A tryptophan on a loop is the most distinctive residue of the site examined here, which also takes in tyrosines and glutamates from nearby helices. The target is a gamma-glutamylcyclotransferase AIG2-like domain-containing protein from Candidatus Lokiarchaeota archaeon, and the binder is an 81-residue minibinder.

Target sequence: MNNKKYSVVGYGTFITRGYWKDKSNVRVCKVIGFRRVFPEGNWFPYVLPDKESSFWALKFDVNLEELRELDIYEGVPAGLYKRIKTIIQVKDGIEEKAFIYVPTEKTITQQQLTIDMDKTDRWKEEIKKHHEIVDKFPKLSN

Starting binder: MEPPDPGKVERITVLVSSDKRVNAALILKTGREVLGKFTREEFEEYVKSFIRANDIQSFKELKERVKGFKEEDLRKIFLAA

The two are predicted to dock like this:
Amino acid sequence: MNNKKYSVVGYGTFITRGYWKDKSNVRVCKVIGFRRVFPEGNWFPYVLPDKESSFWALKFDVNLEELRELDIYEGVPAGLYKRIKTIIQVKDGIEEKAFIYVPTEKTITQQQLTIDMDKTDRWKEEIKKHHEIVDKFPKLSN
Amino acid sequence: MEPPDPGKVERITVLVSSDKRVNAALILKTGREVLGKFTREEFEEYVKSFIRANDIQSFKELKERVKGFKEEDLRKIFLAA
């Protein structure tokens, strides 16, 4: 019980602000069925459902207390994001379950989010500025 | 990416917090709302910068512009700014 770990996808600030650096089982992963969208003027991206899209991200493991703190960080109690389970691909298509934080319908409406606002995954430009991260996880810049 | 320049922020509304994390709405002087995701340390440093950038000279003014954060913690930030 005390060793229970939860896999979480980091696709934005969890990557660039280095939250993964002190976590266990950090691996590059492919997130299937979502598009990462980066609105103009924002400092972080969102992910939205899109069956035709995938993107590269990091997966890392956290304990329950860390998971609760990530819920606070993502504003889950305030209805800003929700934590859901999804399937990610590690190691050439090996599939695992992981948690991902996605905007609620309230946030989608309030921030006017659409899958069409970012068809090229513009957040990759921010990741490329972090040479140490790209050197360690080159697929993140794909 | 960086949080907005604190000099461009009019008000901060903390939406949920713990001793390690803060999620807040940053209301810009333009009226636009930007969501903010912080560690506790990042948030406290951001509020100090907000105080300095806006020349906030009283705790009363700070309380009017930063809502939803525990008053005793906000006072510590004010004194340290």

All structures and binding changes described here are computational predictions, not experimental observations. Mutations are always in the binder, and each design is built on, and compared with, the best design so far.

## Design 1: positions 2, 26 and 35

With E to Y at position 2, L to F at 26 and L to M at 35, the variant is predicted to bind more weakly than the starting design. Of the original residues, only L35 has a firm contact, with target L80. The variant cannot be placed reliably, so the cause is unclear.

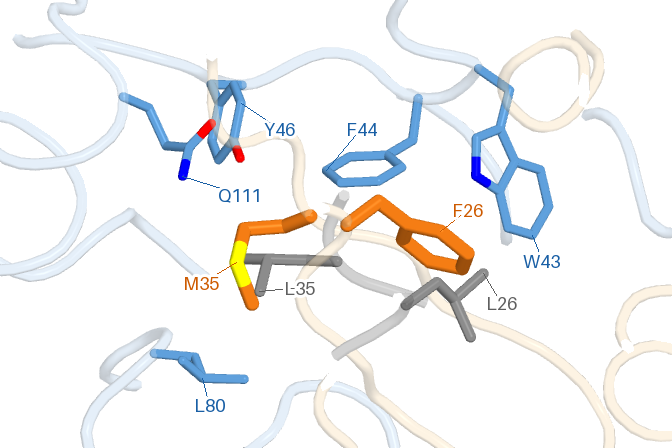
L to M at 35 and L to F at 26 near target W43 and L80, with old side chains gray, new ones orange and target residues blue. In every panel, a dashed line is a polar contact in that particular model; some don't hold up in repeat predictions, and the text doesn't count them.

## Design 2: positions 3, 20 and 39

Combining P to F at position 3, K to Y at 20 and T to K at 39 is predicted to be detrimental to binding. Originally, P3 rests on target W43, K20 meets target E69 and T39 grazes target Y73. The new contacts are uncertain.

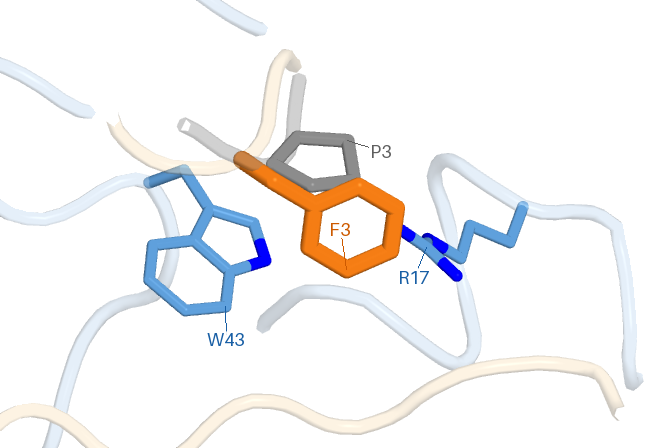
P to F at 3 beside target R17 and W43.

## Design 3: position 21

Our model suggests that R to K at position 21 hinders recognition of the target. Arginine lies against target E69, I72 and Y73, whereas the lysine variant finds no convincing fit. Both are cationic, so positive charge alone seems insufficient here.

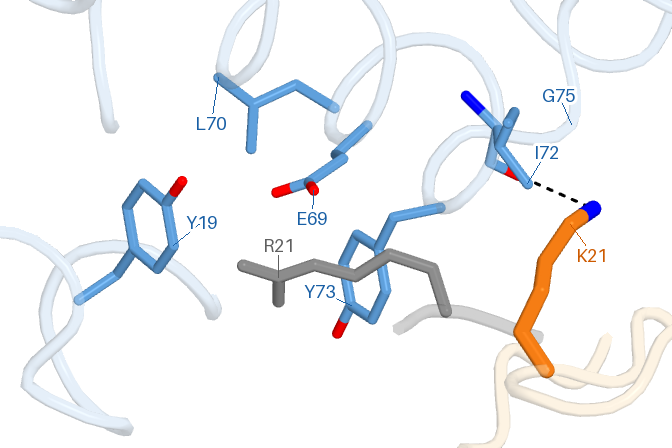
R to K at 21 beside target E69, I72 and Y73.

## Design 4: positions 3, 4 and 35

With P to Y at position 3, P to I at 4 and L to Y at 35, the variant is predicted to bind more tightly. Y3 keeps the contact with target W43 and adds R17, while I4 presses on the tryptophan that proline only skimmed. Y35 retains target L80, reaches Q111, and hydrogen-bonds to Q110 and, through the backbone, to W43.

Elsewhere, binder K20 gains a salt bridge to target E65 and binder E33 a hydrogen bond to target Q110, although binder K37 loses target Y81. The larger side chains plausibly cover more surface, but their contributions cannot be separated. All three mutations are carried forward.

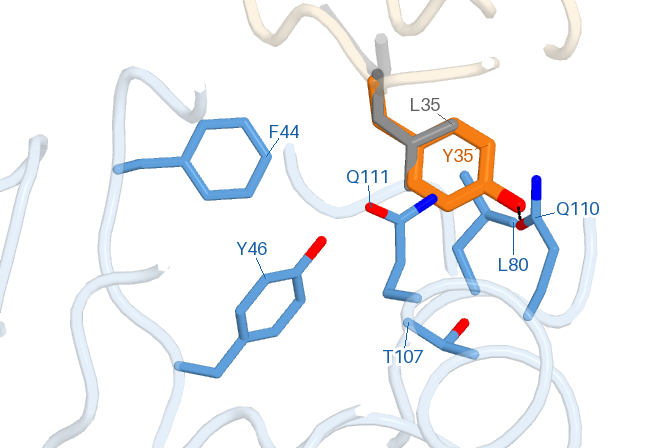
L to Y at 35 among target L80, Q110 and Q111.

## Design 5: positions 3, 4 and 15

For binding, Y to Q at position 3, I to L at 4 and L to F at 15 are together computed to be highly detrimental. Y3 and I4 cover target W43, and L15 meets target L80. Reshaping both patches may spoil the fit, though no dependable structure confirms this.

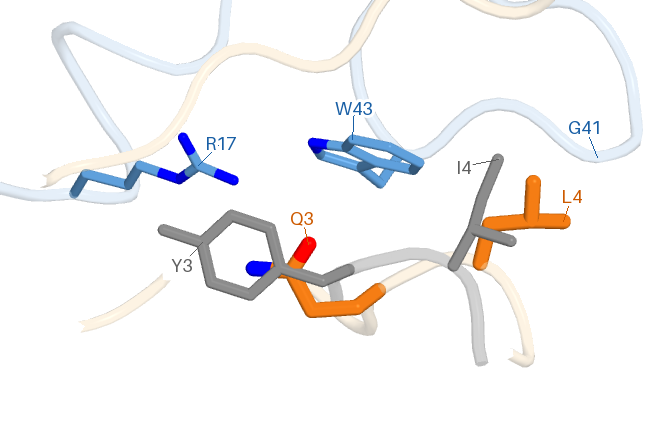
Y to Q at 3 and I to L at 4 near target R17 and W43.

## Design 6: position 36

The model suggests that G to P at position 36 greatly hinders recognition. Glycine only brushes target W43, and the variant's placement is unresolved. Proline restricts the backbone and lacks an amide hydrogen, so it may distort the strand bearing binder Y35 and K37.

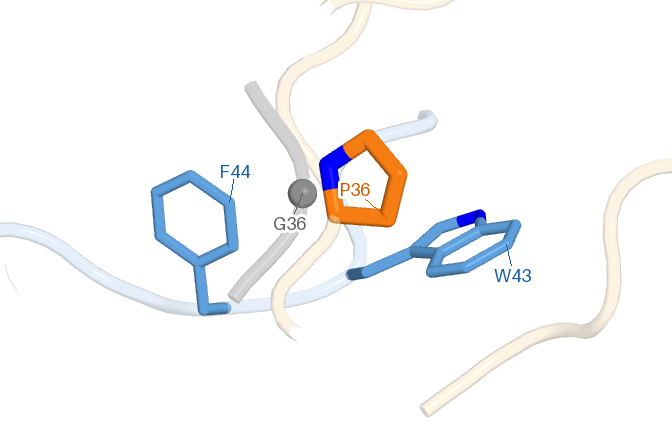
G to P at 36 beside target W43 and F44.

## Design 7: positions 4 and 38

With I to E at position 4 and F to M at 38, predicted binding is far weaker. Both original residues lie against target W43. Their replacements cannot be located with confidence, but adding a charge and removing a ring probably suit the indole poorly.

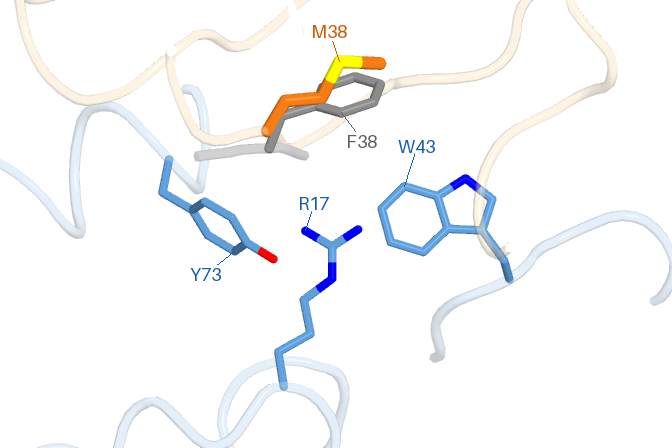
F to M at 38 near target R17, W43 and Y73.

## Design 8: positions 20, 21 and 26

Together, K to N at position 20, R to K at 21 and L to F at 26 are predicted to harm binding severely. No credible complex emerges. Asparagine cannot keep the salt bridge to target E65, lysine at 21 is already unfavorable alone, and phenylalanine replaces a leucine now touching target W43.

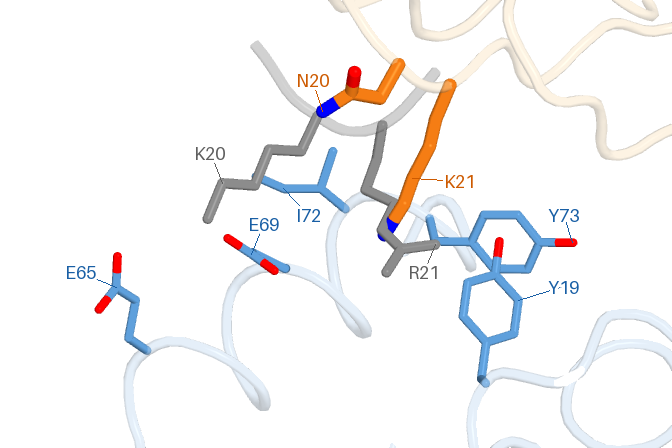
R to K at 21 and K to N at 20 near target E65, E69 and Y73.

## Design 9: positions 21, 34 and 38

Our model suggests that R to Q at position 21, V to A at 34 and F to H at 38 strongly hinder recognition. V34 is peripheral, so weaker packing at 21 on target Y73, or at 38 on target W43, seems the likelier cause. The new arrangement is undetermined.

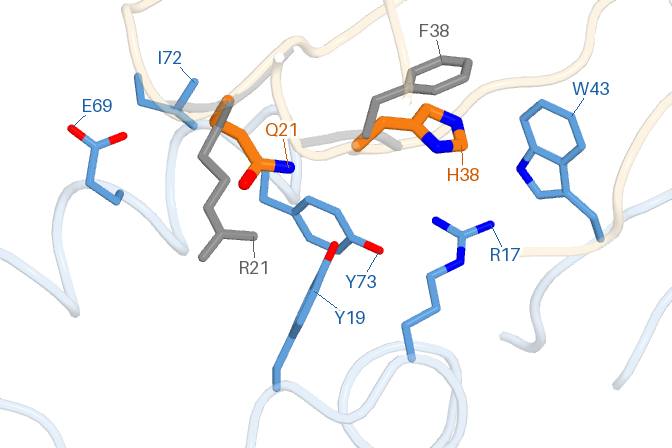
R to Q at 21 and F to H at 38, overlaid on the earlier pose near target W43 and Y73.

## Design 10: positions 15, 23 and 26

The variant with L to I at position 15, N to Q at 23 and L to F at 26 is expected to bind far more weakly. N23 hydrogen-bonds to the backbone of target Y73, and the leucines meet target L80 and W43. These contacts may require exact shapes, though the variant's geometry is too uncertain to tell.

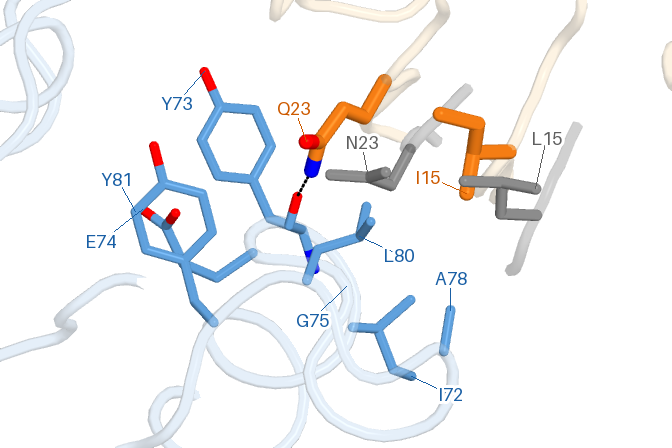
N to Q at 23 and L to I at 15 near target Y73, G75 and L80.

## Design 11: positions 23, 35 and 38

For binding, N to H at position 23, Y to T at 35 and F to D at 38 are predicted to be very damaging. The variant has no trustworthy orientation. It gives up rings that contact target L80 and W43, and aspartate is probably a poor partner for the latter.

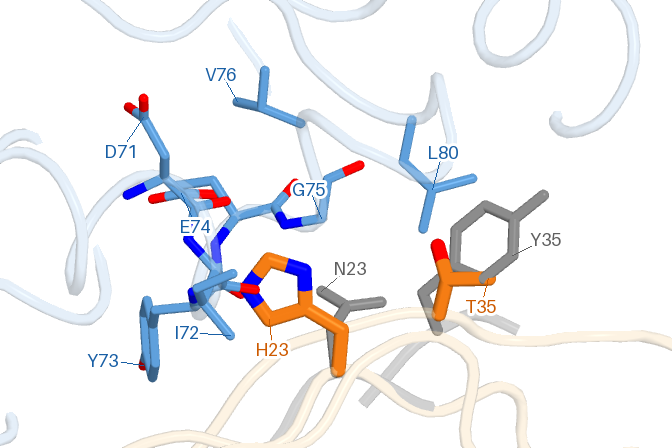
Y to T at 35 and N to H at 23, overlaid on the earlier pose near target Y73 and L80.

## Design 12: positions 16 and 35

The model indicates that V to T at position 16 with Y to R at 35 sharply impairs recognition. V16 sits against target I72 and P77, and Y35 against target L80. These nonpolar partners may disfavor more polar replacements, whose contacts remain unresolved.

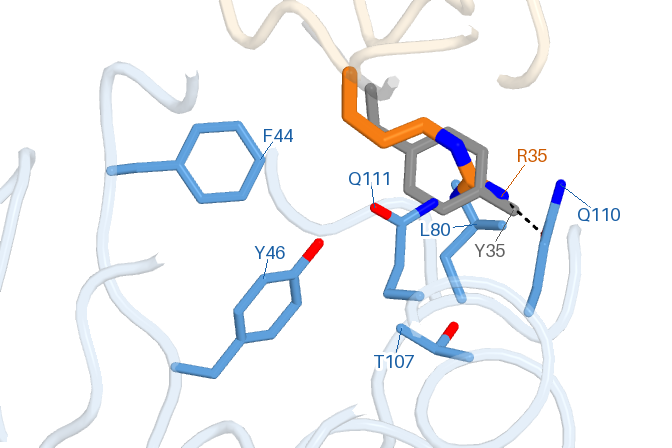
Y to R at 35 near target L80, Q110 and Q111.

## Design 13: positions 16, 37 and 38

With V to L at position 16, K to E at 37 and F to E at 38, modelled binding is far weaker. K37 lies among target F44, Y73 and E74, forming a salt bridge with the last. Charge reversal could make that pairing repulsive, but three simultaneous mutations and an unsettled structure prevent attribution.

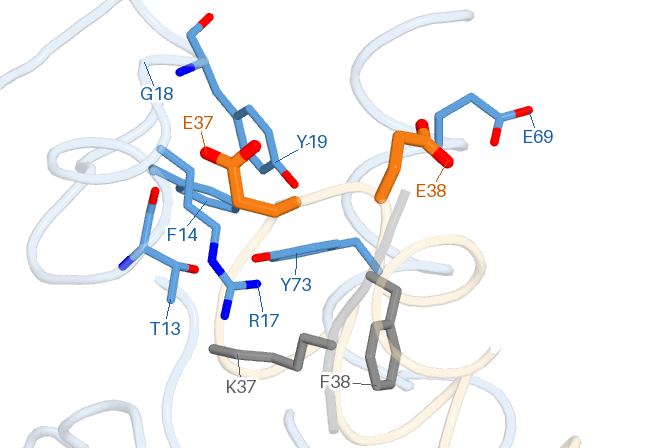
K to E at 37 and F to E at 38, overlaid on the earlier pose near target R17 and Y73.

## Design 14: position 21

For binding to the target, R to F at position 21 is predicted to be beneficial. Phenylalanine keeps target E69 and Y73 and exchanges I72 for Y19, suggesting that a ring of this size suits the two tyrosines. The gain comes even though binder K20 loses its salt bridge to target E65. The mutation is carried forward.

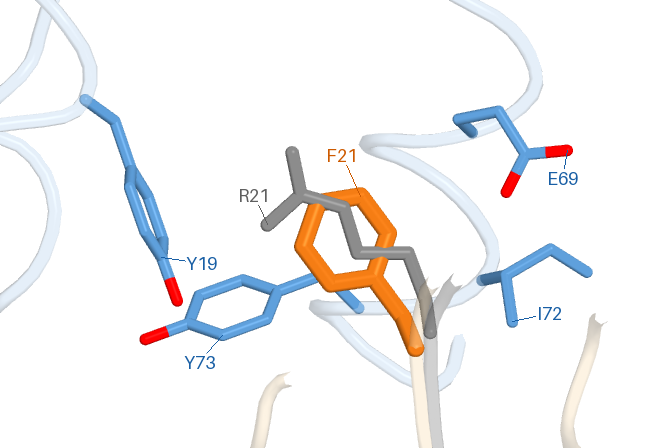
R to F at 21 beside target Y19, E69 and Y73.

## Design 15: positions 21 and 32

Our model suggests that F to E at position 21 with R to L at 32 greatly hinders recognition. No clear binding mode appears. Glutamate would bring like charge close to target E69, and leucine cannot reproduce arginine's hydrogen bond to the backbone of target E40.

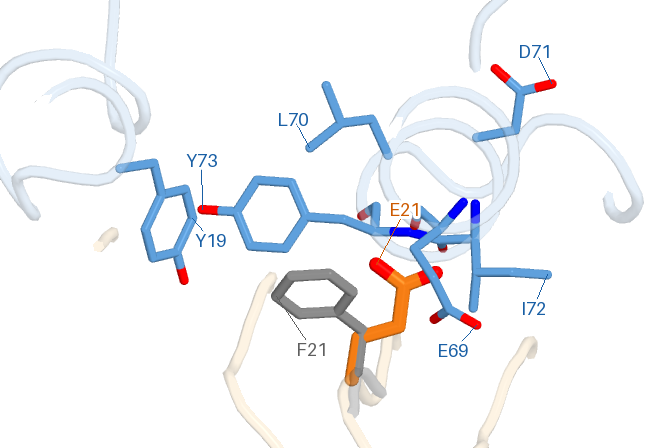
F to E at 21, overlaid on the earlier pose near target Y19, E69 and Y73.

## Design 16: position 35

With Y to F at position 35, the variant and the best design so far are predicted to bind about equally. Phenylalanine loses the hydrogen bond to target Q110 but contacts F44, L80, Q110 and Q111, with a backbone hydrogen bond to W43. The ring thus appears to matter more than the hydroxyl. Tyrosine is retained.

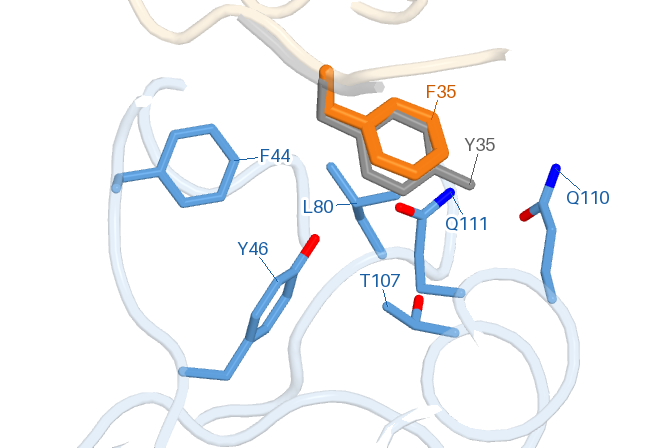
Y to F at 35 among target F44, L80, Q110 and Q111.

## Design 17: positions 1, 21 and 46

Combining M to F at position 1, F to W at 21 and Y to L at 46 is computed to be highly detrimental to binding. Position 1 shifts from target R17 to W43, W21 keeps phenylalanine's partners, and position 46 loses a marginal contact with target W43. These modest differences do not explain so large a decline.

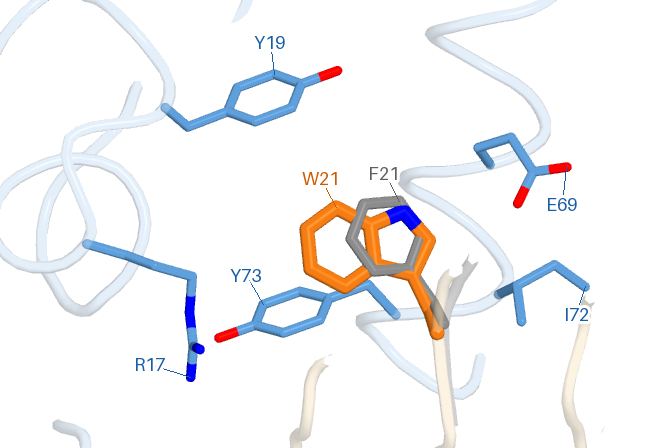
F to W at 21 beside target Y19, E69 and Y73.

## Design 18: positions 33 and 39

Our model suggests that E to I at position 33 with T to E at 39 enhances recognition. I33 gives up a hydrogen bond to target Q110 but preserves the backbone bond to Q111. E39 stays against target Y19 and adds a hydrogen bond to it, a plausible but unisolated source of the gain. Both mutations are carried forward.

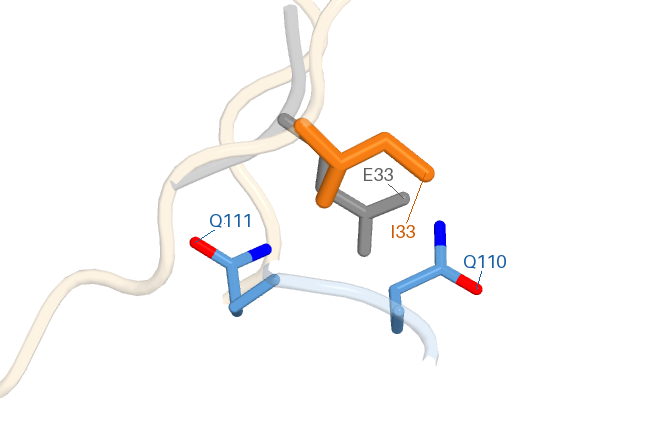
E to I at 33 beside target Q110 and Q111.

## Design 19: positions 16, 23 and 35

With V to Y at position 16, N to M at 23 and Y to T at 35, predicted binding is far weaker. The new contacts are unknown, but tyrosine may crowd target I72 and P77, methionine cannot replace the hydrogen bond to target Y73, and threonine offers target L80 less surface.

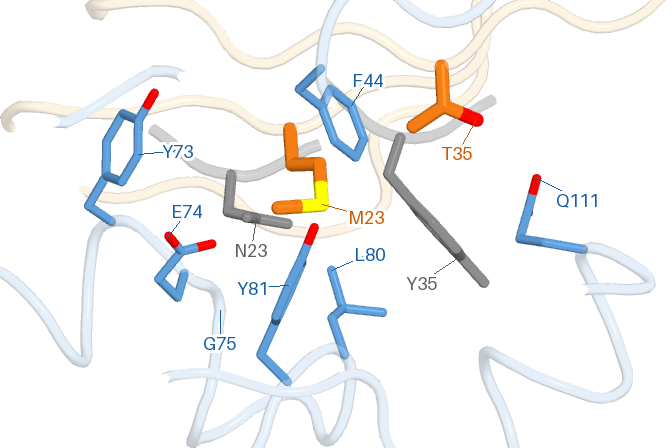
Y to T at 35 and N to M at 23 near target Y73, G75 and L80.

## What the predictions favor

Design 18 is the best overall and is predicted to bind far better than the starting design. It carries the new residues Y3, I4, F21, I33, Y35 and E39.

Final binder: MEYIDPGKVERITVLVSSDKFVNAALILKTGRIVYGKFEREEFEEYVKSFIRANDIQSFKELKERVKGFKEEDLRKIFLAA

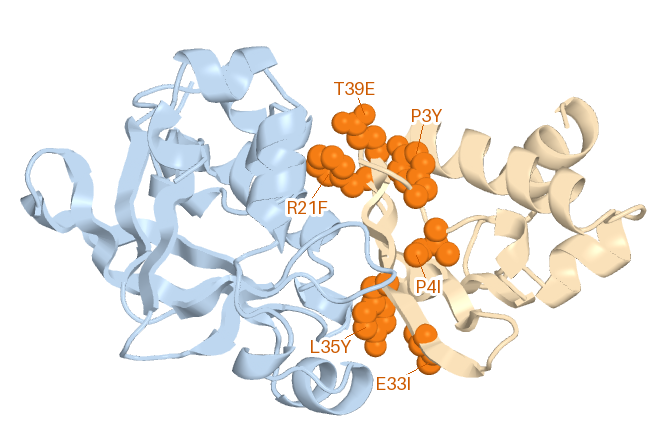
The final complex, with the target pale blue, the binder pale orange and side chains that differ from the start as orange spheres.

The predictions favor surrounding target W43 with nonpolar and aromatic side chains, here at binder positions 1, 3, 4, 26 and 38. Single mutations support phenylalanine at 21, against target Y19 and Y73, and either tyrosine or phenylalanine at 35, against target L80, Q110 and Q111. Aliphatic residues at binder positions 15 and 16 cover target I72, P77 and L80.

The favored design also pairs binder K37 with target E74 and binder E42 with target R17, while binder S18, N23 and E39 hydrogen-bond to target E69, the Y73 backbone and Y19, respectively. None of these polar contacts is tested alone.

The predictions argue directly against proline at 36 and lysine at 21. Less certainly, since the evidence comes from combined mutations, they disfavor losing the ring at 35 or 38, replacing binder N23, and placing acidic side chains against target W43, E69 or E74.